Side-chain changes in a minibinder against glutaredoxin

The surface of glutaredoxin that this binder covers is made of several loops and the helices beside them. It presents a largely nonpolar stretch around the cysteine-proline-tyrosine-cysteine motif, along with a methionine, several arginines and backbone groups available for hydrogen bonds.

Target sequence: MNAEASTPKVEIYTQFGCPYCHRAVALLKDKDVDFTEYDVTMDRAKRQEMGERAPGARTVPQIFIDDKSIGGSDDLAALEREGKLDAMLGR

Starting design, a minibinder of 91 residues: SSLPFELRRAKRKLREHGFTSEQIDELAAIMRRIHRYLAKHPGSTEKREEAFSEMNDLVLDVAEKHGLSEEQIKKILIQLVALLYRVFDFQ

This is the structural model for those sequences.
């Protein structure tokens, strides 16, 4: 079985009211990607999980594609501008 | 809008929701700290993301200290996020 056709695993950690979270979510939606959103506003366990997966990252949004740390909103947007995001999404 | 004006508005709303003077003073101190941080870094998306994360952490600390419910935390965050949007014109 060739896994090249599998849907990418995309996760984003977000927080209430964060405008940069909205931008990142909007970009993922524009790419028509299924993603999991973890709201860390009042979820200390998920906030800690985020920091462990991306050591040194203290901010939302934080995006992961196939368990690889992408970074935040600016990092995701930069990948899209550079034409690299589609490849990371298996496209 | 100015921080003093927006703080008076937020304090009034928080009093209407039943928060104590001590709780409101601690939240105002958080907002003065966040405002000072953002004023040093105008226009930085990274620093704005850090400020939102720090504000959330500090609010959760106040909530834990005072035994506040999830509903009370949501009321606080609604007011403080609105304040940040109006003072810094986040859009």
């Amino acid at each position: 079985m060739n896994a090249e056709a599998s849907t990418p695993k995309v996760e984003i950690y977000t927080q209430f009211g964060c405008p940069y979270c909205h931008r990142a979510v909007a970009l993922l939606k524009d790419k028509d990607v299924d993603f999991t959103e973890y709201d860390v506003t009042m979820d200390r366990a998920k906030r800690q999980e985020m920091g462990e997966r991306a050591p040194g990252a203290r901010t939302v949004p934080q995006i992961f594609i196939d368990d690889k740390s992408i970074g935040g909103s600016d990092d995701l947007a930069a990948l899209e501008r550079e034409g690299k995001l589609d490849a990371m999404l298996g496209r | 809008s100015s921080l003093p004006f927006e703080l008076r508005r937020a304090k009034r709303k928080l009093r209407e929701h039943g928060f104590t003077s001590e709780q409101i003073d601690e939240l105002a101190a958080i907002m003065r700290r966040i405002h000072r941080y953002l004023a040093k870094h105008p226009g930085s998306t990274e620093k704005r993301e850090e400020a939102f994360s720090e504000m959330n952490d500090l609010v959760l600390d106040v909530a834990e200290k005072h035994g506040l419910s999830e509903e009370q935390i949501k009321k606080i965050l609604i007011q403080l996020v609105a304040l940040l949007y109006r003072v810094f014109d986040f859009q």

The binder's third helix runs from Tyr20 and Asp74 of the target, past its Thr59 loop, to its Arg44 and Arg47. The fourth helix covers the target's Met42, Phe16, Gly17 and Pro19. Every structure and outcome here is a computer prediction, with binding judged from the modelled interface and never measured. Each trial makes one change to the incumbent, the best design so far.

1. With lysine in place of Ser53, the design is predicted to be a far weaker binder than the incumbent. The serine, on the third helix, only grazes the target's Gln15, Arg47 and loop residues Arg58 to Val60. The variant has no reliable bound structure, but a long, positive side chain may be both crowded and repelled near two target arginines. Serine stays.

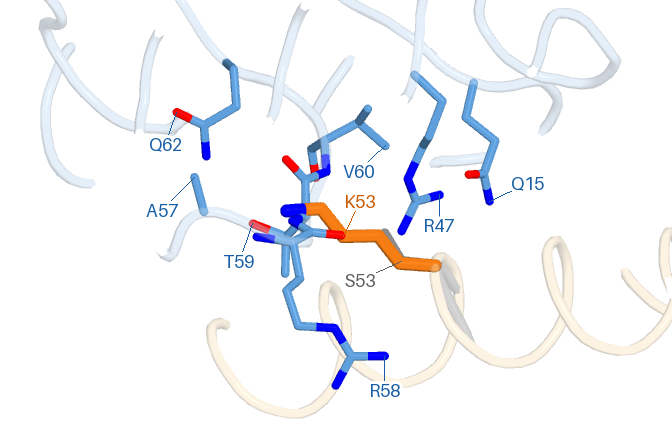
Lysine (orange) in place of Ser53 (gray), with the variant laid onto the earlier design's pose and target residues including Gln15, Arg47, Arg58 and Thr59 in blue. Only one of the repeated predictions is pictured each time, with dashes for its possible hydrogen bonds; the description keeps to bonds found in a majority of the models.

2. Tyrosine in place of Phe52 may render the binder less potent than the incumbent in predicted binding. This third-helix phenylalanine lies against the target's Gly17, Cys18 and Pro19, and its backbone hydrogen-bonds to target Gln15. The variant cannot be placed with confidence, so it is only an inference that this snug patch accommodates an added hydroxyl poorly. The change is dropped.

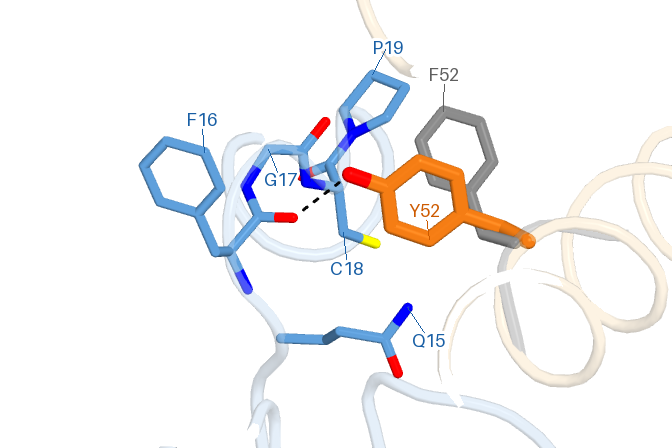
Tyrosine in place of Phe52, with target residues Gln15 through Pro19.

3. Serine in place of Phe52 likely makes the modelled binding looser than the incumbent's. Again the bound arrangement is uncertain. A small, polar side chain presumably cannot cover the target's Gly17 to Pro19 as the ring does, and phenylalanine remains.

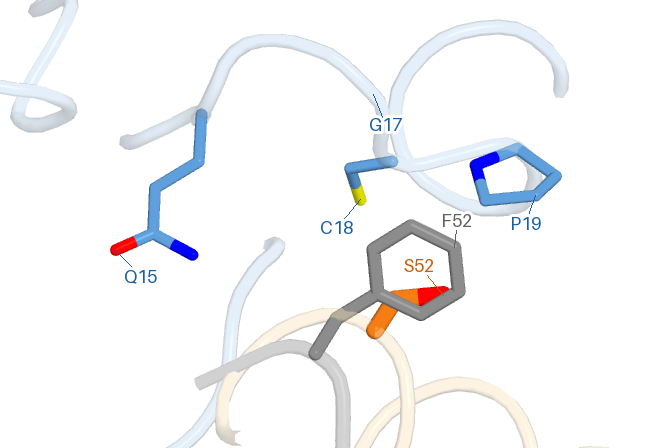
Serine in place of Phe52, with the target's Gln15, Gly17, Cys18 and Pro19.

4. Glutamate in place of Ser53 gives a much weaker predicted binder than the incumbent. An acid might seem suited to the target's nearby Arg47 and Arg58, yet no dependable pose emerges. Since long side chains of either charge fare badly, the likelier problem is limited room or the cost of burying any charge. Serine is retained.

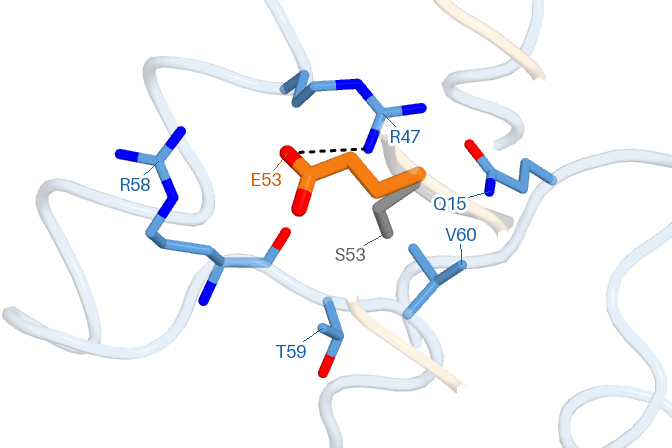
Glutamate in place of Ser53, with the target's Gln15, Arg47 and Arg58 through Val60.

5. Tyrosine in place of Val81 may leave the binder far less potent than the incumbent, as computed. The valine, on the fourth helix, sits against the target's Phe16 and Gly17. Glycine lets a partner come very close to the backbone, which probably leaves little space for a large ring, though there is no trustworthy model of the variant complex to confirm it. Valine stays.

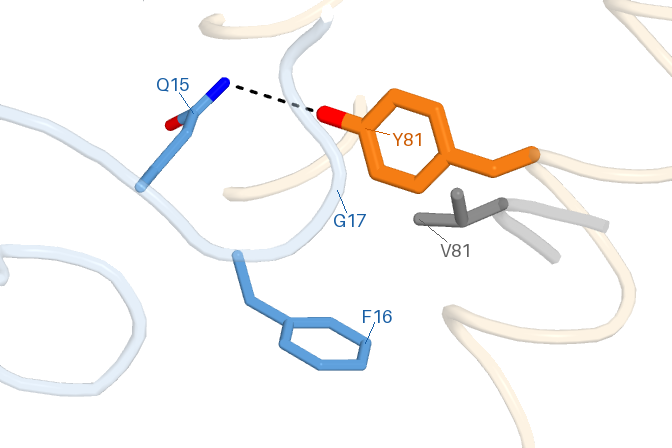
Tyrosine in place of Val81, with the target's Gln15, Phe16 and Gly17.

6. Tryptophan in place of Arg48 likely makes predicted binding neither tighter nor looser. Both side chains reach from the third helix to the target's Tyr20, and in the variant the binder's Phe90 meets that ring too. The extra aromatic surface brings no evident benefit, and the incumbent stands.

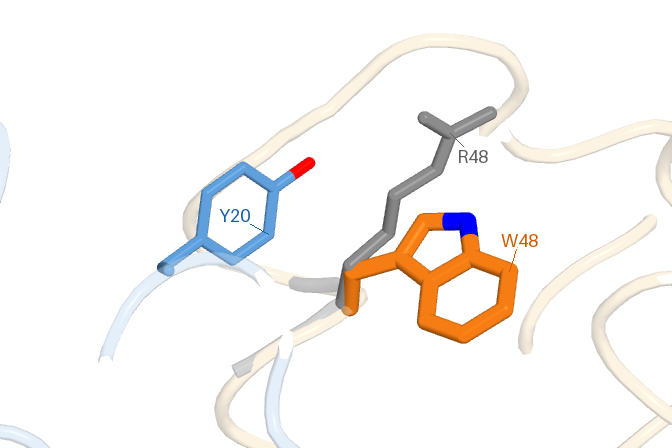
Tryptophan in place of Arg48, with the target's Tyr20.

7. With glutamate in place of Tyr85, the design is expected to bind more weakly than the incumbent. The tyrosine, on the fourth helix, covers the target's Gly17 and Pro19 and hydrogen-bonds to that glycine's backbone. Glutamate loses the bond and merely brushes the proline, which suggests that a flexible acid is a poor substitute for a ring tipped with a hydrogen-bond donor. Tyrosine is kept.

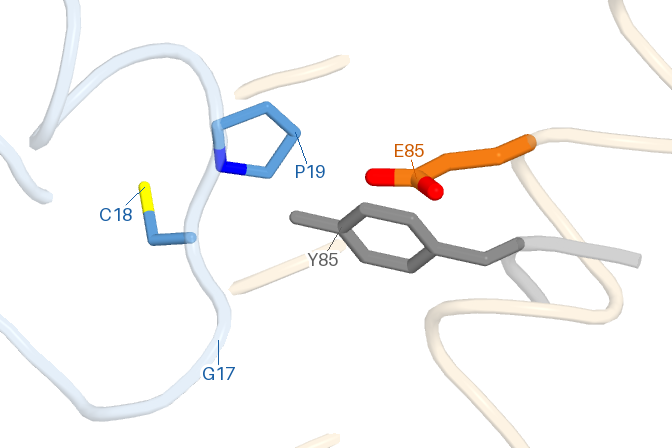
Glutamate in place of Tyr85, with the target's Gly17, Cys18 and Pro19.

8. Threonine in place of Ser53 may render the binder more potent than the incumbent in modelled binding. Where serine made only glancing contact, threonine rests on the target's Thr59 and hydrogen-bonds to the backbone of its Val60. The binder's Glu49 shifts from target Thr59 to Pro61 and bonds to the backbone of target Ser73, while the binder's Leu60 leaves target Met42. One added methyl group seems to fill a space too small for lysine or glutamate. This variant becomes the incumbent.

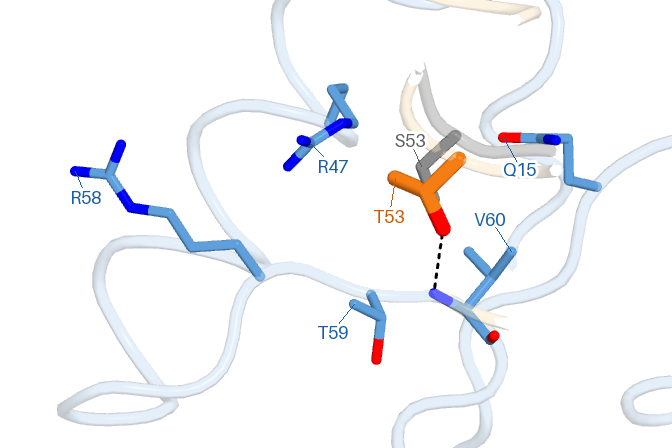
Threonine in place of Ser53, with the target's Gln15, Arg47, Arg58, Thr59 and Val60.

9. Methionine in place of Lys74 likely makes the design a tighter binder than the incumbent, by prediction. The lysine, on the fourth helix, lies against the target's Met42, whereas methionine reaches both that residue and target Phe16. An uncharged, flexible side chain plausibly suits these two hydrophobic partners. The backbone of the binder's Gln91 also gains a hydrogen bond to target Arg23. Met74 is carried forward alongside Thr53.

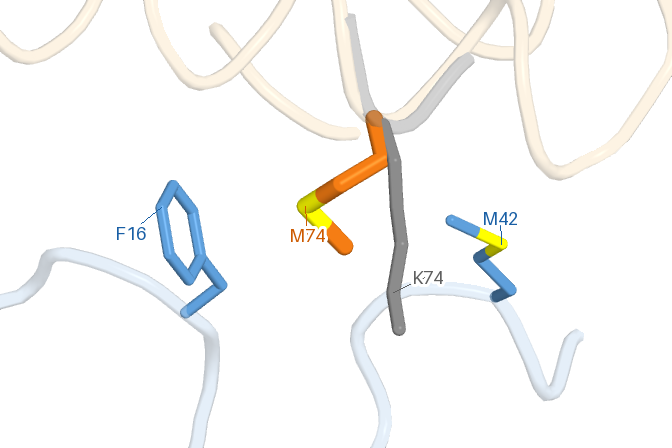
Methionine in place of Lys74, with the target's Phe16 and Met42.

10. Tyrosine in place of Phe90 yields a weaker computed binder than the incumbent. From the binder's terminal loop, the phenylalanine touches the target's Pro19 and Tyr20, and its backbone bonds to target Arg23. Tyrosine holds no consistent contact, perhaps because its hydroxyl favors solvent. The binder's Thr45 also loses its hydrogen bond to target Asp74, and its Glu49 slips from target Val60 and Pro61 back to Thr59. Phenylalanine stays.

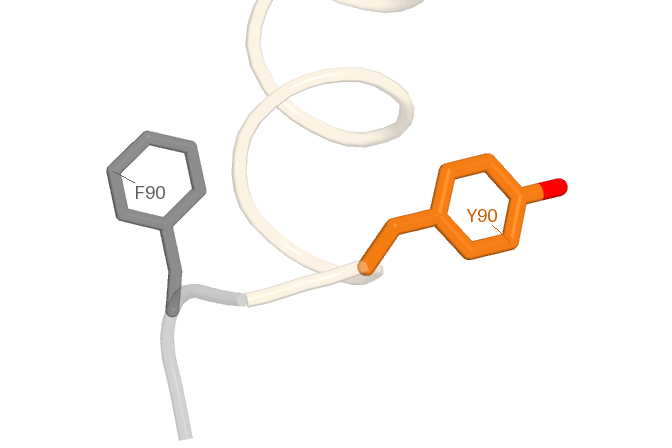
Tyrosine in place of Phe90, with the old binder laid onto the new pose and no target residue near enough to be drawn.

11. Serine in place of Thr45 may make the binder much less potent than the incumbent in predicted binding. The threonine, on the third helix, fits against the target's Tyr20 and Asp74 and hydrogen-bonds to the latter. Serine keeps the bond and the tyrosine contact but no longer packs against the aspartate. Meanwhile the binder's Glu49 gives up target Val60, Pro61 and Ser73 for Thr59. The threonine methyl may help seat this whole end of the helix, and it is retained.

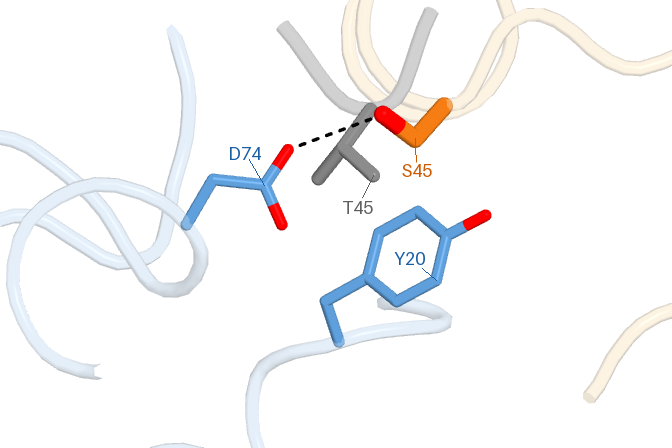
Serine in place of Thr45, with the target's Tyr20 and Asp74.

12. Alanine in place of Glu49 likely loosens the computed binding relative to the incumbent. The glutamate spans the target's Tyr20, Val60 and Pro61 and hydrogen-bonds to the backbone of its Ser73. Alanine reaches only target Tyr20 and Thr59, and the binder's Thr45 loses its hold on target Asp74. Both length and a polar tip appear useful here, and glutamate remains.

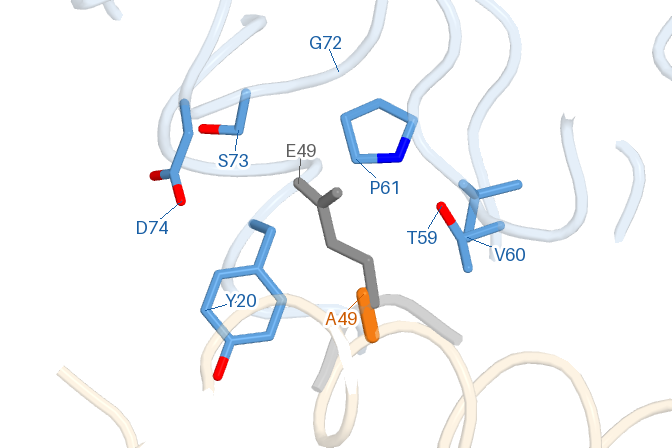
Alanine in place of Glu49, with target residues including Tyr20, Thr59, Val60, Pro61 and Ser73.

13. Tyrosine in place of Phe52, now in a binder carrying Thr53 and Met74, is predicted to give a far weaker binder than the incumbent. The tyrosine hydrogen-bonds to the backbone of the target's Phe16 and Cys18, but the contact with its Pro19 and the bond to its Gln15 disappear. The binder's Thr45 loses its bond to target Asp74, and its Glu49 leaves target Val60 and Pro61. Satisfying the hydroxyl apparently disturbs the wider fit, and the change is dropped.

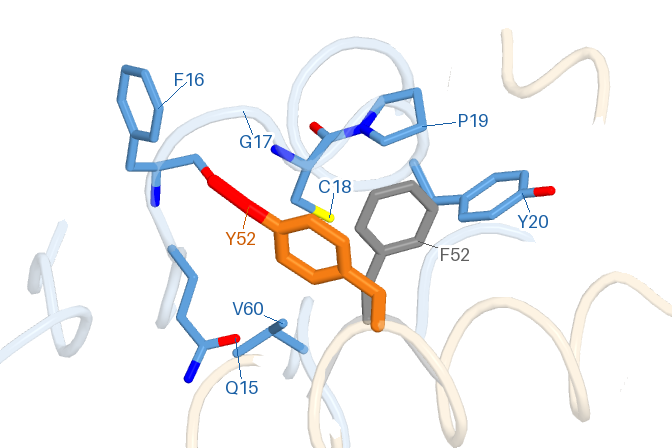
Tyrosine in place of Phe52, with the target's Gln15 through Tyr20 and Val60.

14. Aspartate in place of Thr53 may render the binder less potent than the incumbent, as modelled. Aspartate forms a salt bridge with the target's Arg47 but forfeits threonine's contacts with target Thr59 and Val60. The binder's Asp57 gains a backbone bond to target Arg44, while its Glu49 retreats to target Thr59 and its Thr45 loses the bond to target Asp74. The charge pair seems not to repay the loss of a close, neutral fit. Threonine stays.

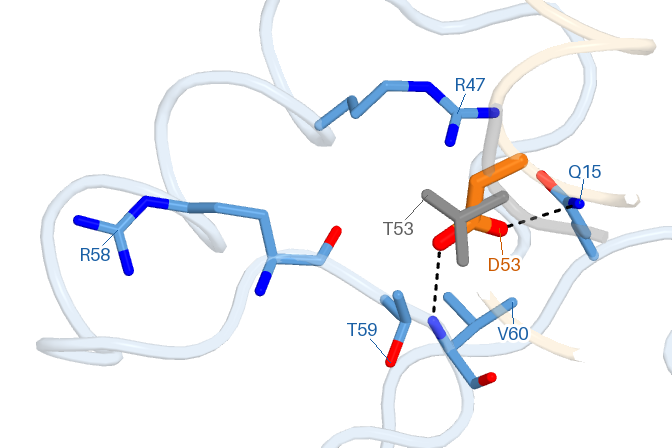
Aspartate in place of Thr53, with the target's Gln15, Arg47 and Arg58 through Val60.

15. Arginine in place of the binder's Leu60 likely makes predicted binding far looser than the incumbent's. This third-helix leucine leans on the target's Arg44 and bonds to it through its own backbone. Arginine adds hydrogen bonds to the backbone of target Val40 and Thr41, but brings positive charge close to target Arg44 and Arg47. Repulsion probably outweighs the new bonds, and the bond from the binder's Thr45 to target Asp74 is lost as well. Leucine is kept.

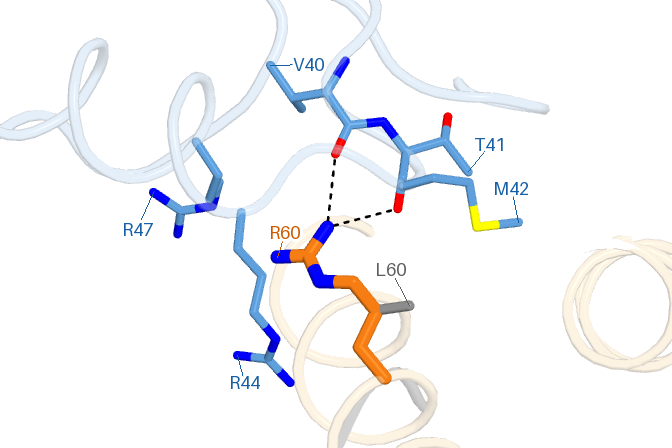
Arginine in place of Leu60, with the target's Val40, Thr41, Met42, Arg44 and Arg47.

16. With glycine in place of Arg48, the design is a stronger predicted binder than the incumbent. Glycine scarcely reaches the target's Tyr20, on which arginine rested, but the binder's Phe52 now meets that ring and its Thr45 gains a hydrogen bond to target Arg23. Glycine usually destabilizes a helix, yet removing the side chain may let its neighbors settle closer, which the bulky tryptophan would not have allowed. This variant becomes the incumbent.

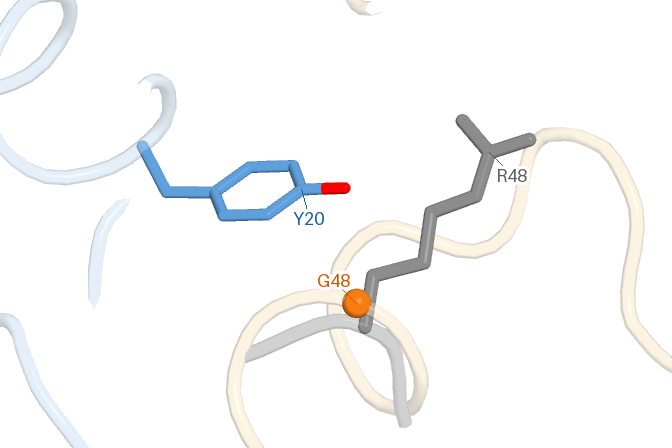
Glycine in place of Arg48, with the target's Tyr20.

17. Leucine in place of Phe52 may leave the binder less potent than the incumbent in computed binding. Leucine keeps the backbone bond to the target's Gln15 and the contact with its Tyr20, which the binder's Phe90 also picks up, but no longer lies against target Gly17, Cys18 and Pro19. Hydrophobicity alone seems insufficient without the flat ring. Phenylalanine remains.

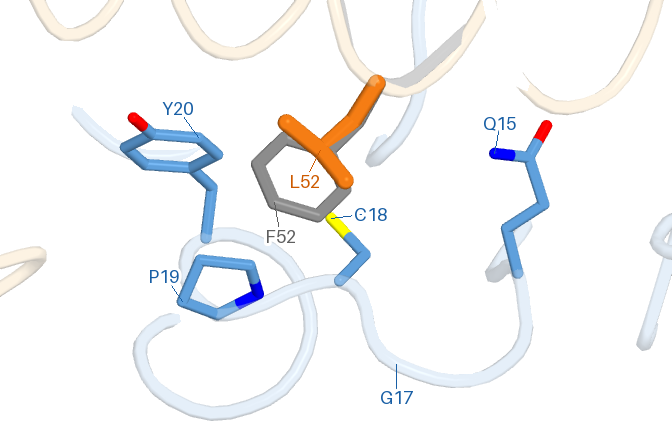
Leucine in place of Phe52, with the target's Gln15 and Gly17 through Tyr20.

18. Proline in place of Glu70 likely leaves the modelled binding neither tighter nor looser than the incumbent's. The glutamate, on the fourth helix, lies against the target's Met42, which proline only skims. That contact appears to contribute little, and the incumbent is unchanged.

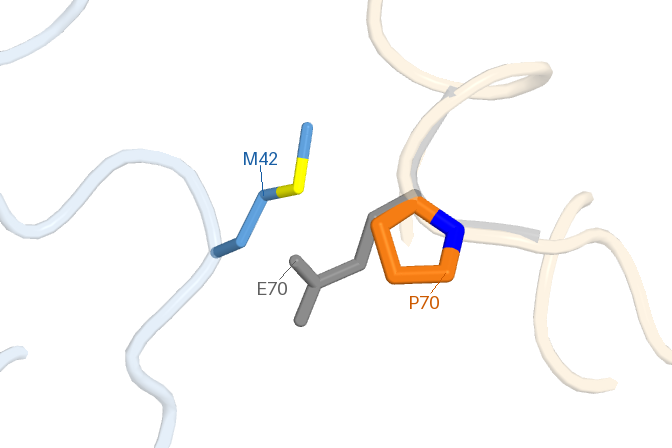
Proline in place of Glu70, with the target's Met42.

19. Aspartate in place of Glu70 is expected to give a binder about as effective as the incumbent. The shorter acid preserves both the charge and the contact with the target's Met42. Together with the proline result, this points to a tolerant position. Glutamate stays.

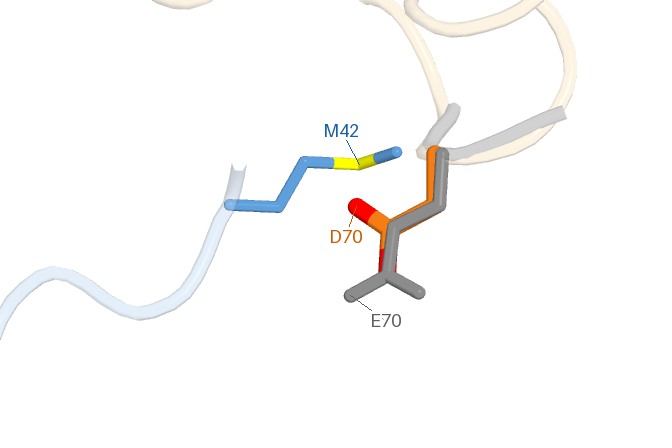
Aspartate in place of Glu70, with the target's Met42.

The best design overall carries threonine in place of Ser53, methionine in place of Lys74 and glycine in place of Arg48. It is predicted to bind far better than the starting design, and its interface is modelled with confidence.

Final sequence: SSLPFELRRAKRKLREHGFTSEQIDELAAIMRRIHRYLAKHPGSTEKGEEAFTEMNDLVLDVAEKHGLSEEQIMKILIQLVALLYRVFDFQ

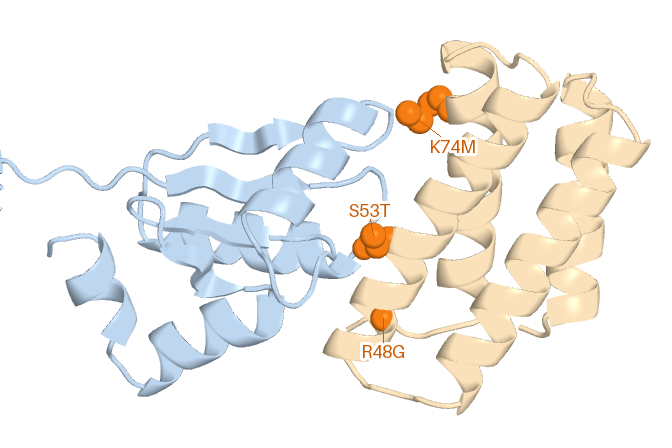
The whole final complex, with the target in pale blue, the binder in pale orange and the side chains that differ from the start as orange spheres.

Against this target, the predictions favor close, mostly nonpolar coverage of the stretch from Phe16 to Tyr20. On the binder, that means phenylalanine at 52 and 90, tyrosine at 85, a compact valine at 81 and a methionine at 74 that reaches both target Phe16 and Met42. Along the third helix, they favor threonine at 45 and 53 and glutamate at 49, each combining packing with hydrogen bonding, and glycine at 48. The binder's Asp57, Asp61 and Glu64 pair with target Arg47 or Arg44, and its Ile73, Leu77 and Ile78 cover target Met42 or Phe16, although no trial tests these positions. Binder position 70 tolerates both replacements tried.

The predictions disfavor long or charged side chains at binder position 53, a large ring at 81, an acid at 85, added hydroxyls at 52 and 90, and smaller side chains at 45, 49 and 52. Beside the target's arginines, they prefer leucine to a positive charge at binder position 60. A new hydrogen bond or salt bridge does not by itself improve predicted binding, so the favored side chain is one that also leaves the binder's Thr45, Glu49 and Phe52 well seated.